Designing a minibinder against an MqsR family toxin

The target is a type II toxin-antitoxin system MqsR family toxin from Methylobacteriaceae, possibly one domain of it: MSEKRKPAYGLERVRAWAVSPAFQVAGSALRTAAELGLSSSEMAAIIGSMQRKHFYKFVTSIHNHREWQDVCHIPSELGVLYVKFRADVVTEFVLLSFKEKGNG

The starting design is a 74-residue minibinder: ERRLRYIYVANVKSKEEARAAHLRAVEAADRVVEEFARENGLELGDNWEVVVSLRVVRLPNGISVYIFDFILRR

The two are predicted to dock like this:
Amino acid sequence: MSEKRKPAYGLERVRAWAVSPAFQVAGSALRTAAELGLSSSEMAAIIGSMQRKHFYKFVTSIHNHREWQDVCHIPSELGVLYVKFRADVVTEFVLLSFKEKGNG
Amino acid sequence: ERRLRYIYVANVKSKEEARAAHLRAVEAADRVVEEFARENGLELGDNWEVVVSLRVVRLPNGISVYIFDFILRR
């Protein structure tokens, strides 16, 4: 009886994408990371080093049930980070959220 | 969908300046995309998603070029 679902996207693909020229983010994710004092390269390094155990769940968009989004909780020097991303036909993935995991 | 490129250039001579320049670049880019959306009647967040690709090119003389490529889509 499984309480957790498998990630929608392959971990190694996501890690490689994060440190590639195709790395692309939602504007809100870029802003929240910058407010934490993190550069784009630091964001990429954090995602590029994440482990399978950091996967938390996947979800679908309310308006697009074919859009799978993986949610990860990644430990960092700034605390545990809430990281969410989806597939994209051009950039392979898009980072949708990058913020402190809080009550938020 | 709508596309927009914004380029921010900063003279960065220290690690502390790099962090400040990065935040200023992001704040400037936010203002640019918000003005673009307003000028075109686009409601960001509710109807239009903003996705960005940021490339940073660091030159030997301490100049950093922040290249923001925005895609606004419904």

The site on the target takes in loop residues F23 to A26, G37 to S39 and D88, helical residues G27, L30, R31, A34, E35 and S40, and strand residues R86, V94 and L96. Every structure and effect on binding here is a computed estimate, and none has been measured.

All mutations are in the binder. Each mutant is made from, and compared with, the current lead. At first that is the starting design, which the model cannot place reliably on the target, so its residues have no contacts to report.

V52Y puts a large aromatic side chain on the binder's second strand. Is it predicted to be affinity-enhancing, affinity-reducing or neutral?

Result: Affinity-reducing in the model, so it is discarded. The mutant has no dependable placement either, and contacts cannot explain the decline.

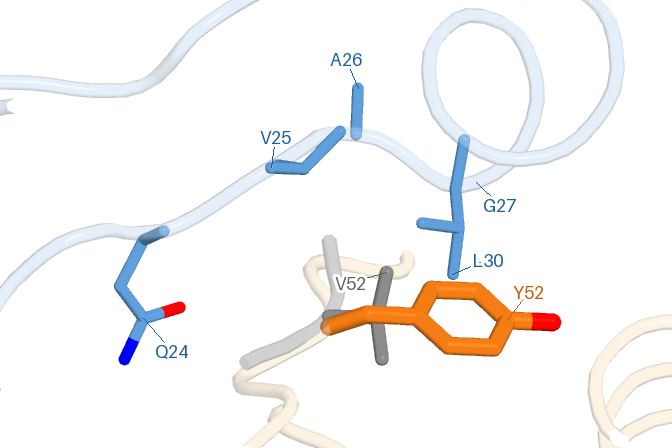
V52Y near target Q24 to G27 and L30, with the old side chain gray, the new one orange and target residues blue. In every panel, a dashed line is a polar contact in that particular model; only those that persist from model to model count as bonds in the text.

E49Q, V52F and S53N remove a charge and enlarge two side chains on the same strand. Is the target expected to be bound less tightly?

Result: Yes, less tightly, and the lead is unchanged. The binding mode remains uncertain. Both mutants with a ring at position 52 fare worse, which may mean bulk is unwelcome there, but this one has two other possible causes.

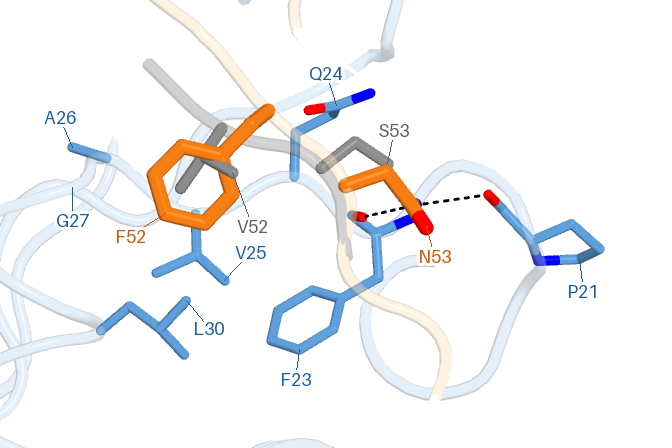
V52F and S53N near target P21, F23 to G27 and L30.

R19K and V26L are conservative changes in the binder's first helix, and L54V shortens a side chain on the second strand. Going by the prediction, would you keep this mutant or drop it?

Result: Drop it; predicted binding suffers. There is still no trustworthy arrangement to inspect, and the three effects cannot be separated.

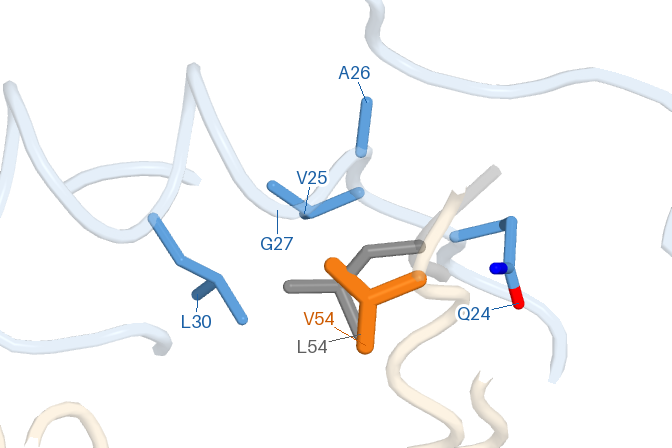
L54V near target Q24 to G27 and L30, with the old binder laid onto the new pose.

H22N and D30E alter polar residues in the first helix, while I71L reshapes a side chain on the third strand. Is that a predicted gain, loss or wash?

Result: A wash, and none is carried forward. The model does now place the binder: N22 grazes target A34, L38 and S39, E30 lies against target R31 in a salt bridge, and L71 finds no consistent partner. These contacts bring no clear advantage.

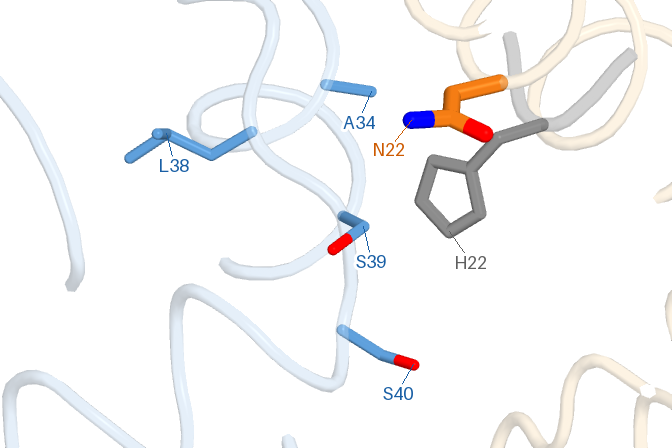
H22N beside target A34, L38, S39 and S40.

R19K returns, paired with V51L on the second strand of the still unplaced starting design. How would you classify the predicted effect on affinity?

Result: Affinity-enhancing in the model, and this mutant becomes the current lead. It adopts a definite position, with K19 just reaching target G37 and L51 resting on target V94. Leucine's extra length plausibly helps it cover that hydrophobic side chain, though the two mutations share the credit.

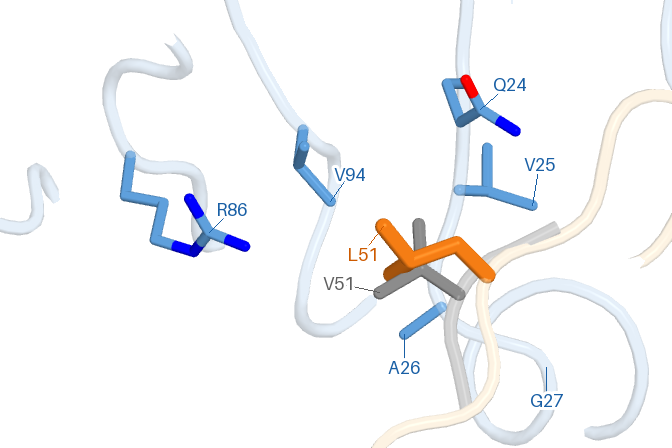
V51L among target Q24 to G27, R86 and V94.

E27I replaces a glutamate in the first helix that has no lasting contact with the target. Should we expect weaker binding?

Result: No, binding is predicted to be tighter, and E27I joins the lead. I27 lightly brushes target R31. Arginine has a hydrocarbon stem beneath its charged tip, which may suit a nonpolar neighbor, though so faint a contact is only a partial explanation.

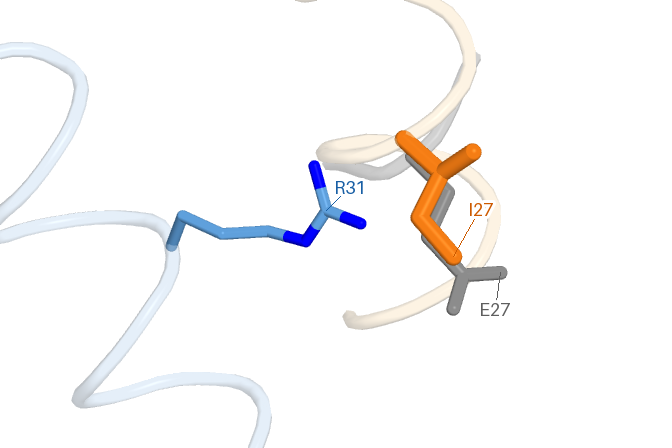
E27I beside target R31.

Next come H22V, D30N and L54Y. In the lead, H22 sits against target A34 and S39 and hydrogen-bonds to the backbone of L38, D30 forms a salt bridge with target R31, and L54 leans on target L30. Would the prediction have you keep them or drop them?

Result: Drop them; computed binding weakens. V22 only skims A34, L38 and S39, and N30 only skims target G27 and R31. Y54 retains L30 and adds packing and a hydrogen bond at target S40, through its backbone in the latter case. Elsewhere, binder I27 settles against R31, binder L51 loses target Q24, and binder E49 nears the similarly charged target D88. Losing the L38 hydrogen bond and the salt bridge probably outweighs the additions, but no mutation is tested alone.

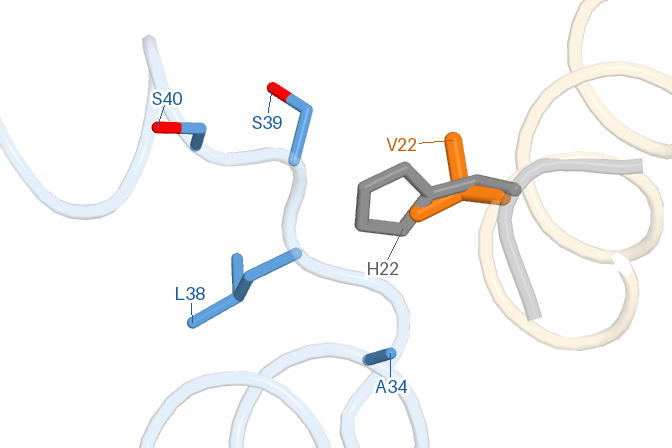
H22V beside target A34, L38, S39 and S40.

Consider D46E, V52A and I71R. Loop residue D46 grazes target H63, and I71 grazes target Q24. V52 pairs backbone to backbone with target V25 and nestles against V25 and L30. Does the model see a gain, a loss or a wash?

Result: A wash, so the lead stands. E46 has no regular partner, and R71 makes glancing contact with target Q24, V90 and T91. A52 loses the packing but keeps the V25 pairing and gains a hydrogen bond from its backbone to Q24. Main-chain bonding may be this position's chief job, which alanine can still do.

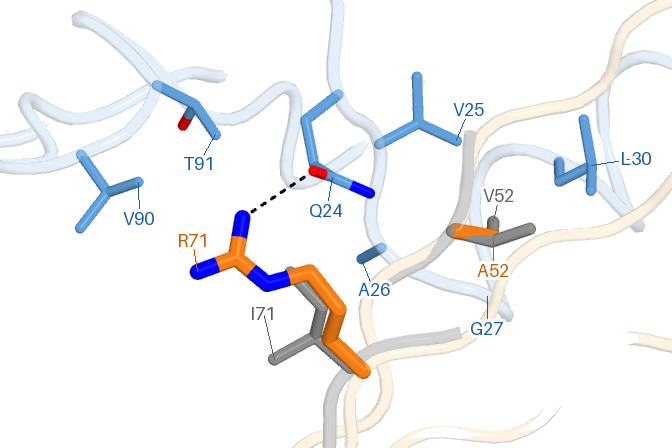
V52A and I71R with target Q24 to G27, L30, V90 and T91.

L23F enlarges a helix residue that lies against target A34 and E35. Is the predicted affinity enhanced, reduced or unchanged?

Result: Reduced in the model, and L23 stays. F23 in the binder meets the same two residues, so the contacts do not show why. A rigid ring may fit less comfortably than leucine where the two helices meet.

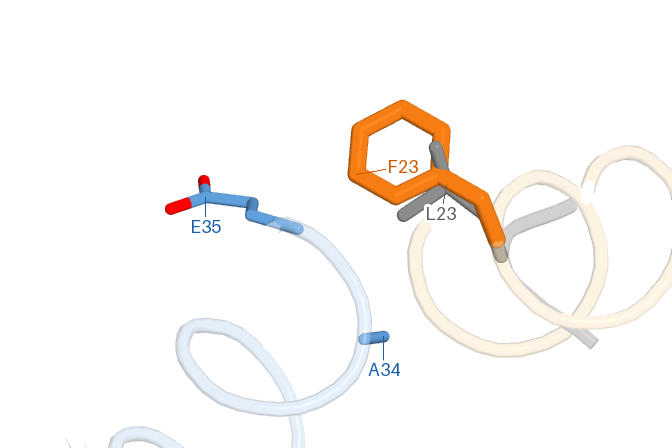
L23F against target A34 and E35.

K19E reverses the charge of a residue just touching target G37, and I27M changes the one just touching target R31. Is a looser hold on the target predicted?

Result: Yes, predicted binding is much looser, and both are discarded. E19 and M27 keep the same faint contacts, leaving the large drop unexplained. Charge reversal or the loss of isoleucine's branched shape could each contribute.

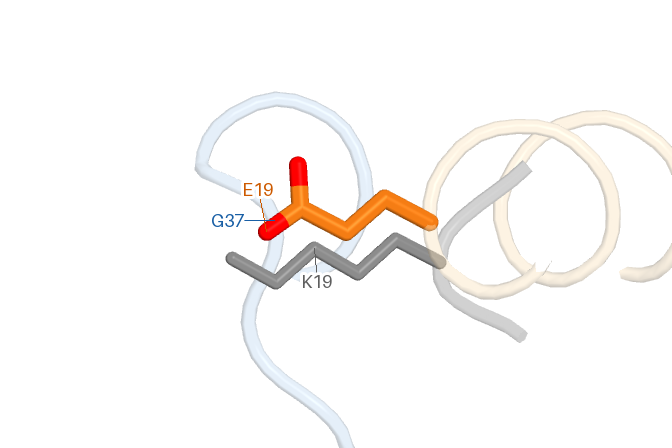
K19E beside target G37.

D46P puts proline in the binder loop, where aspartate lightly meets target H63. On predicted binding, keep it or drop it?

Result: Either way; predicted binding doesn't shift, and the lead retains D46. P46 makes no persistent contact. Since the mutant with glutamate here was also neutral, the H63 contact seems dispensable.

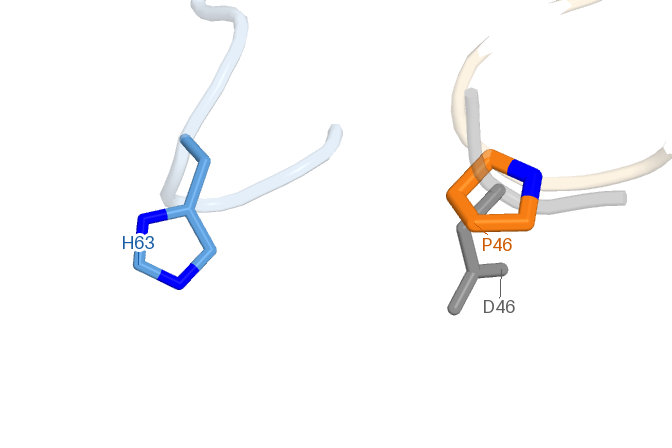
D46P near target H63.

L51K puts a positive charge in place of the leucine lying on target Q24 and V94. Quick check on the prediction: gain, loss or wash?

Result: A large loss, so L51 stays. The model can no longer settle on a placement. Lysine probably cannot shed its water cheaply enough to sit against V94, which suggests that this nonpolar contact anchors the strand.

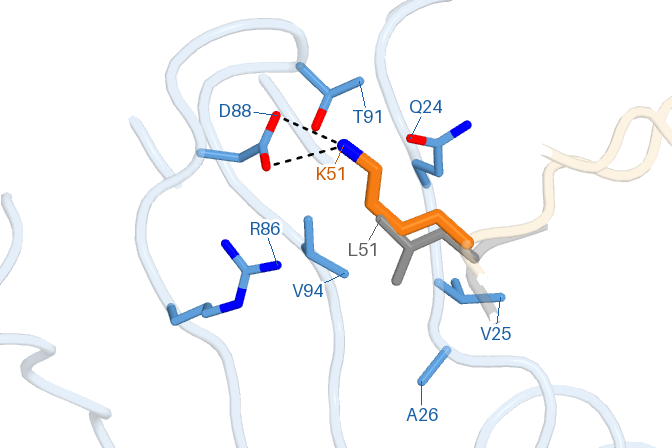
L51K among target Q24 to A26, R86, D88, T91 and V94.

F70Y adds a hydroxyl to a third-strand residue with no regular target contact. Would you classify its modelled effect as enhancing, reducing or neutral?

Result: Affinity-enhancing in the model, and F70Y enters the lead. Y70 has no regular target contact either, so the interface offers no explanation. An effect on the binder's own fold is possible.

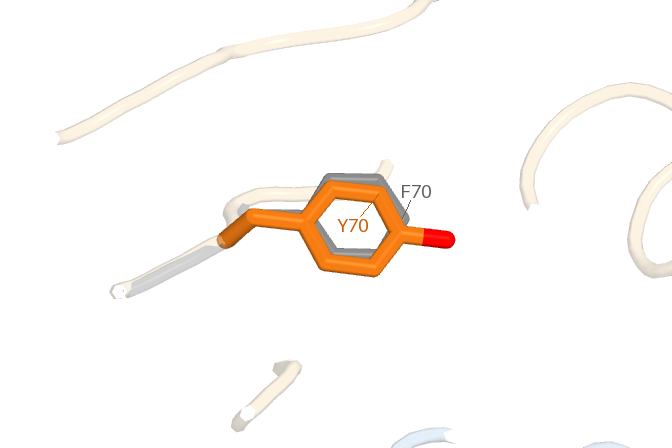
F70Y, with no target residue close enough to be drawn.

Y8E, H22N and I71V arrive together. Y8, on the first strand, has no stable target contact, H22 rests on target A34 and S39 while bonding to the L38 backbone, and I71 grazes target Q24. Is the target predicted to be bound less tightly?

Result: No, more tightly in the model, and all three pass into the lead. E8 has no stable contact, and V71 still grazes Q24. N22 gives up histidine's packing but preserves the hydrogen bond, as an amide can and the earlier valine could not. That bond may matter more than the ring, but H22N was also in a neutral mutant and cannot claim this gain alone.

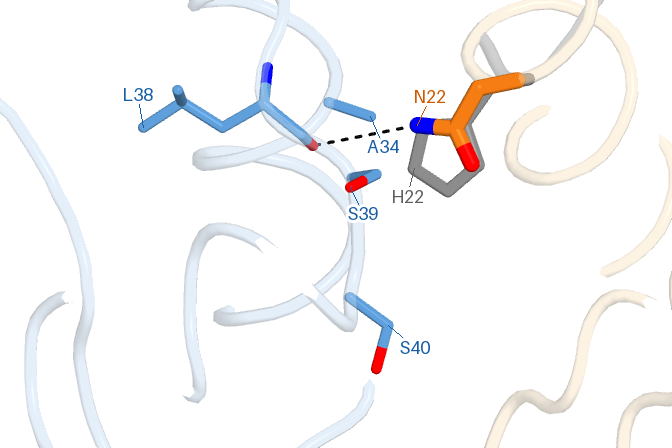
H22N with target A34 and L38 to S40.

K19L replaces a lysine now lying against target G37, while L51K again replaces the leucine on target Q24 and V94. Does the prediction say keep or drop?

Result: Drop it; predicted binding suffers badly, and the binder loses its defined position. L51K did this by itself before, so little can be learned about K19L.

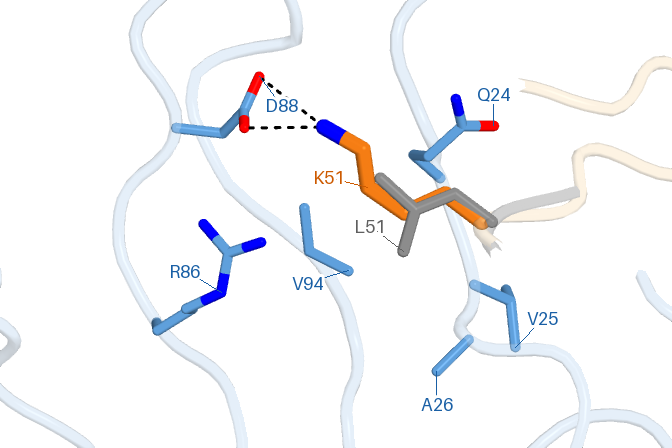
L51K near target Q24 to A26, R86, D88 and V94.

L54I moves the branch point of a side chain that rests on target L30 and S40. Is the computed effect a gain, a loss or a wash?

Result: A wash, and L54 is retained. I54 covers the same residues, and binder N22 picks up packing against target S39. This spot appears to accept either aliphatic shape.

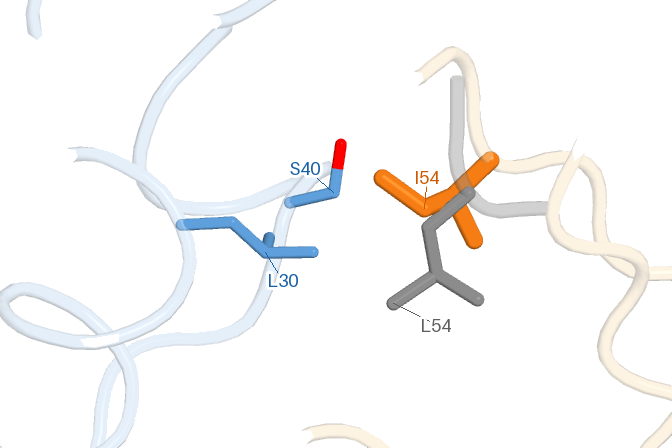
L54I against target L30 and S40.

The best design carries Y8E, R19K, H22N, E27I, V51L, F70Y and I71V. It has a well-defined modelled interface and is predicted to bind far better than the start: ERRLRYIEVANVKSKEEAKAANLRAVIAADRVVEEFARENGLELGDNWEVLVSLRVVRLPNGISVYIFDYVLRR

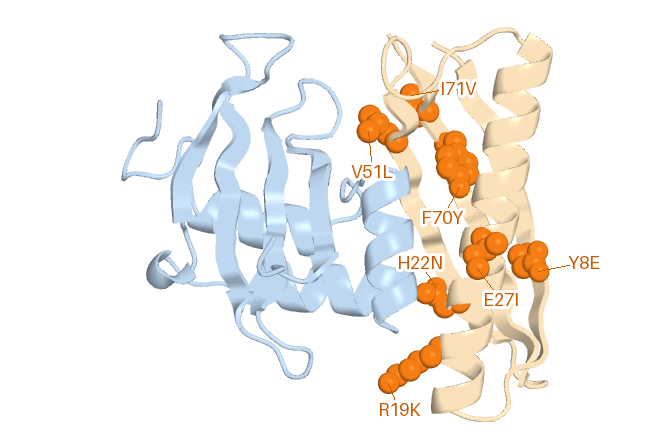
The whole final complex, with the target pale blue, the binder pale orange and side chains that differ from the start as orange spheres.

What does this target want from a binder? The predictions favor a strand laid along target F23 to G27. Binder V50 and V52 pair with the backbones of target G27 and V25, and binder S53 hydrogen-bonds to the backbone of target F23. Leucine at 51 covers target Q24 and V94, while binder V52, L54 and F68 gather around target L30. Position 52 seems to suit a small nonpolar residue, and 54 takes leucine or isoleucine.

They also favor a helix alongside, with aliphatic L23, V26 and I27 spread over target L30, R31, A34 and E35, lysine at 19 against target G37, and a residue at 22 that can hydrogen-bond to the target L38 backbone. Salt bridges join binder D30 to target R31, binder E49 to target R86, and binder R73 to target D88, although R73 also lies near the positive R86. Away from the interface, tyrosine is favored at 70, and position 46 is tolerant.

The predictions argue most strongly against lysine at 51 and against K19E combined with I27M. They also disfavor phenylalanine at 23, probably aromatic residues at 52, and, less certainly, giving up the hydrogen bond at 22 and the negative charge at 30.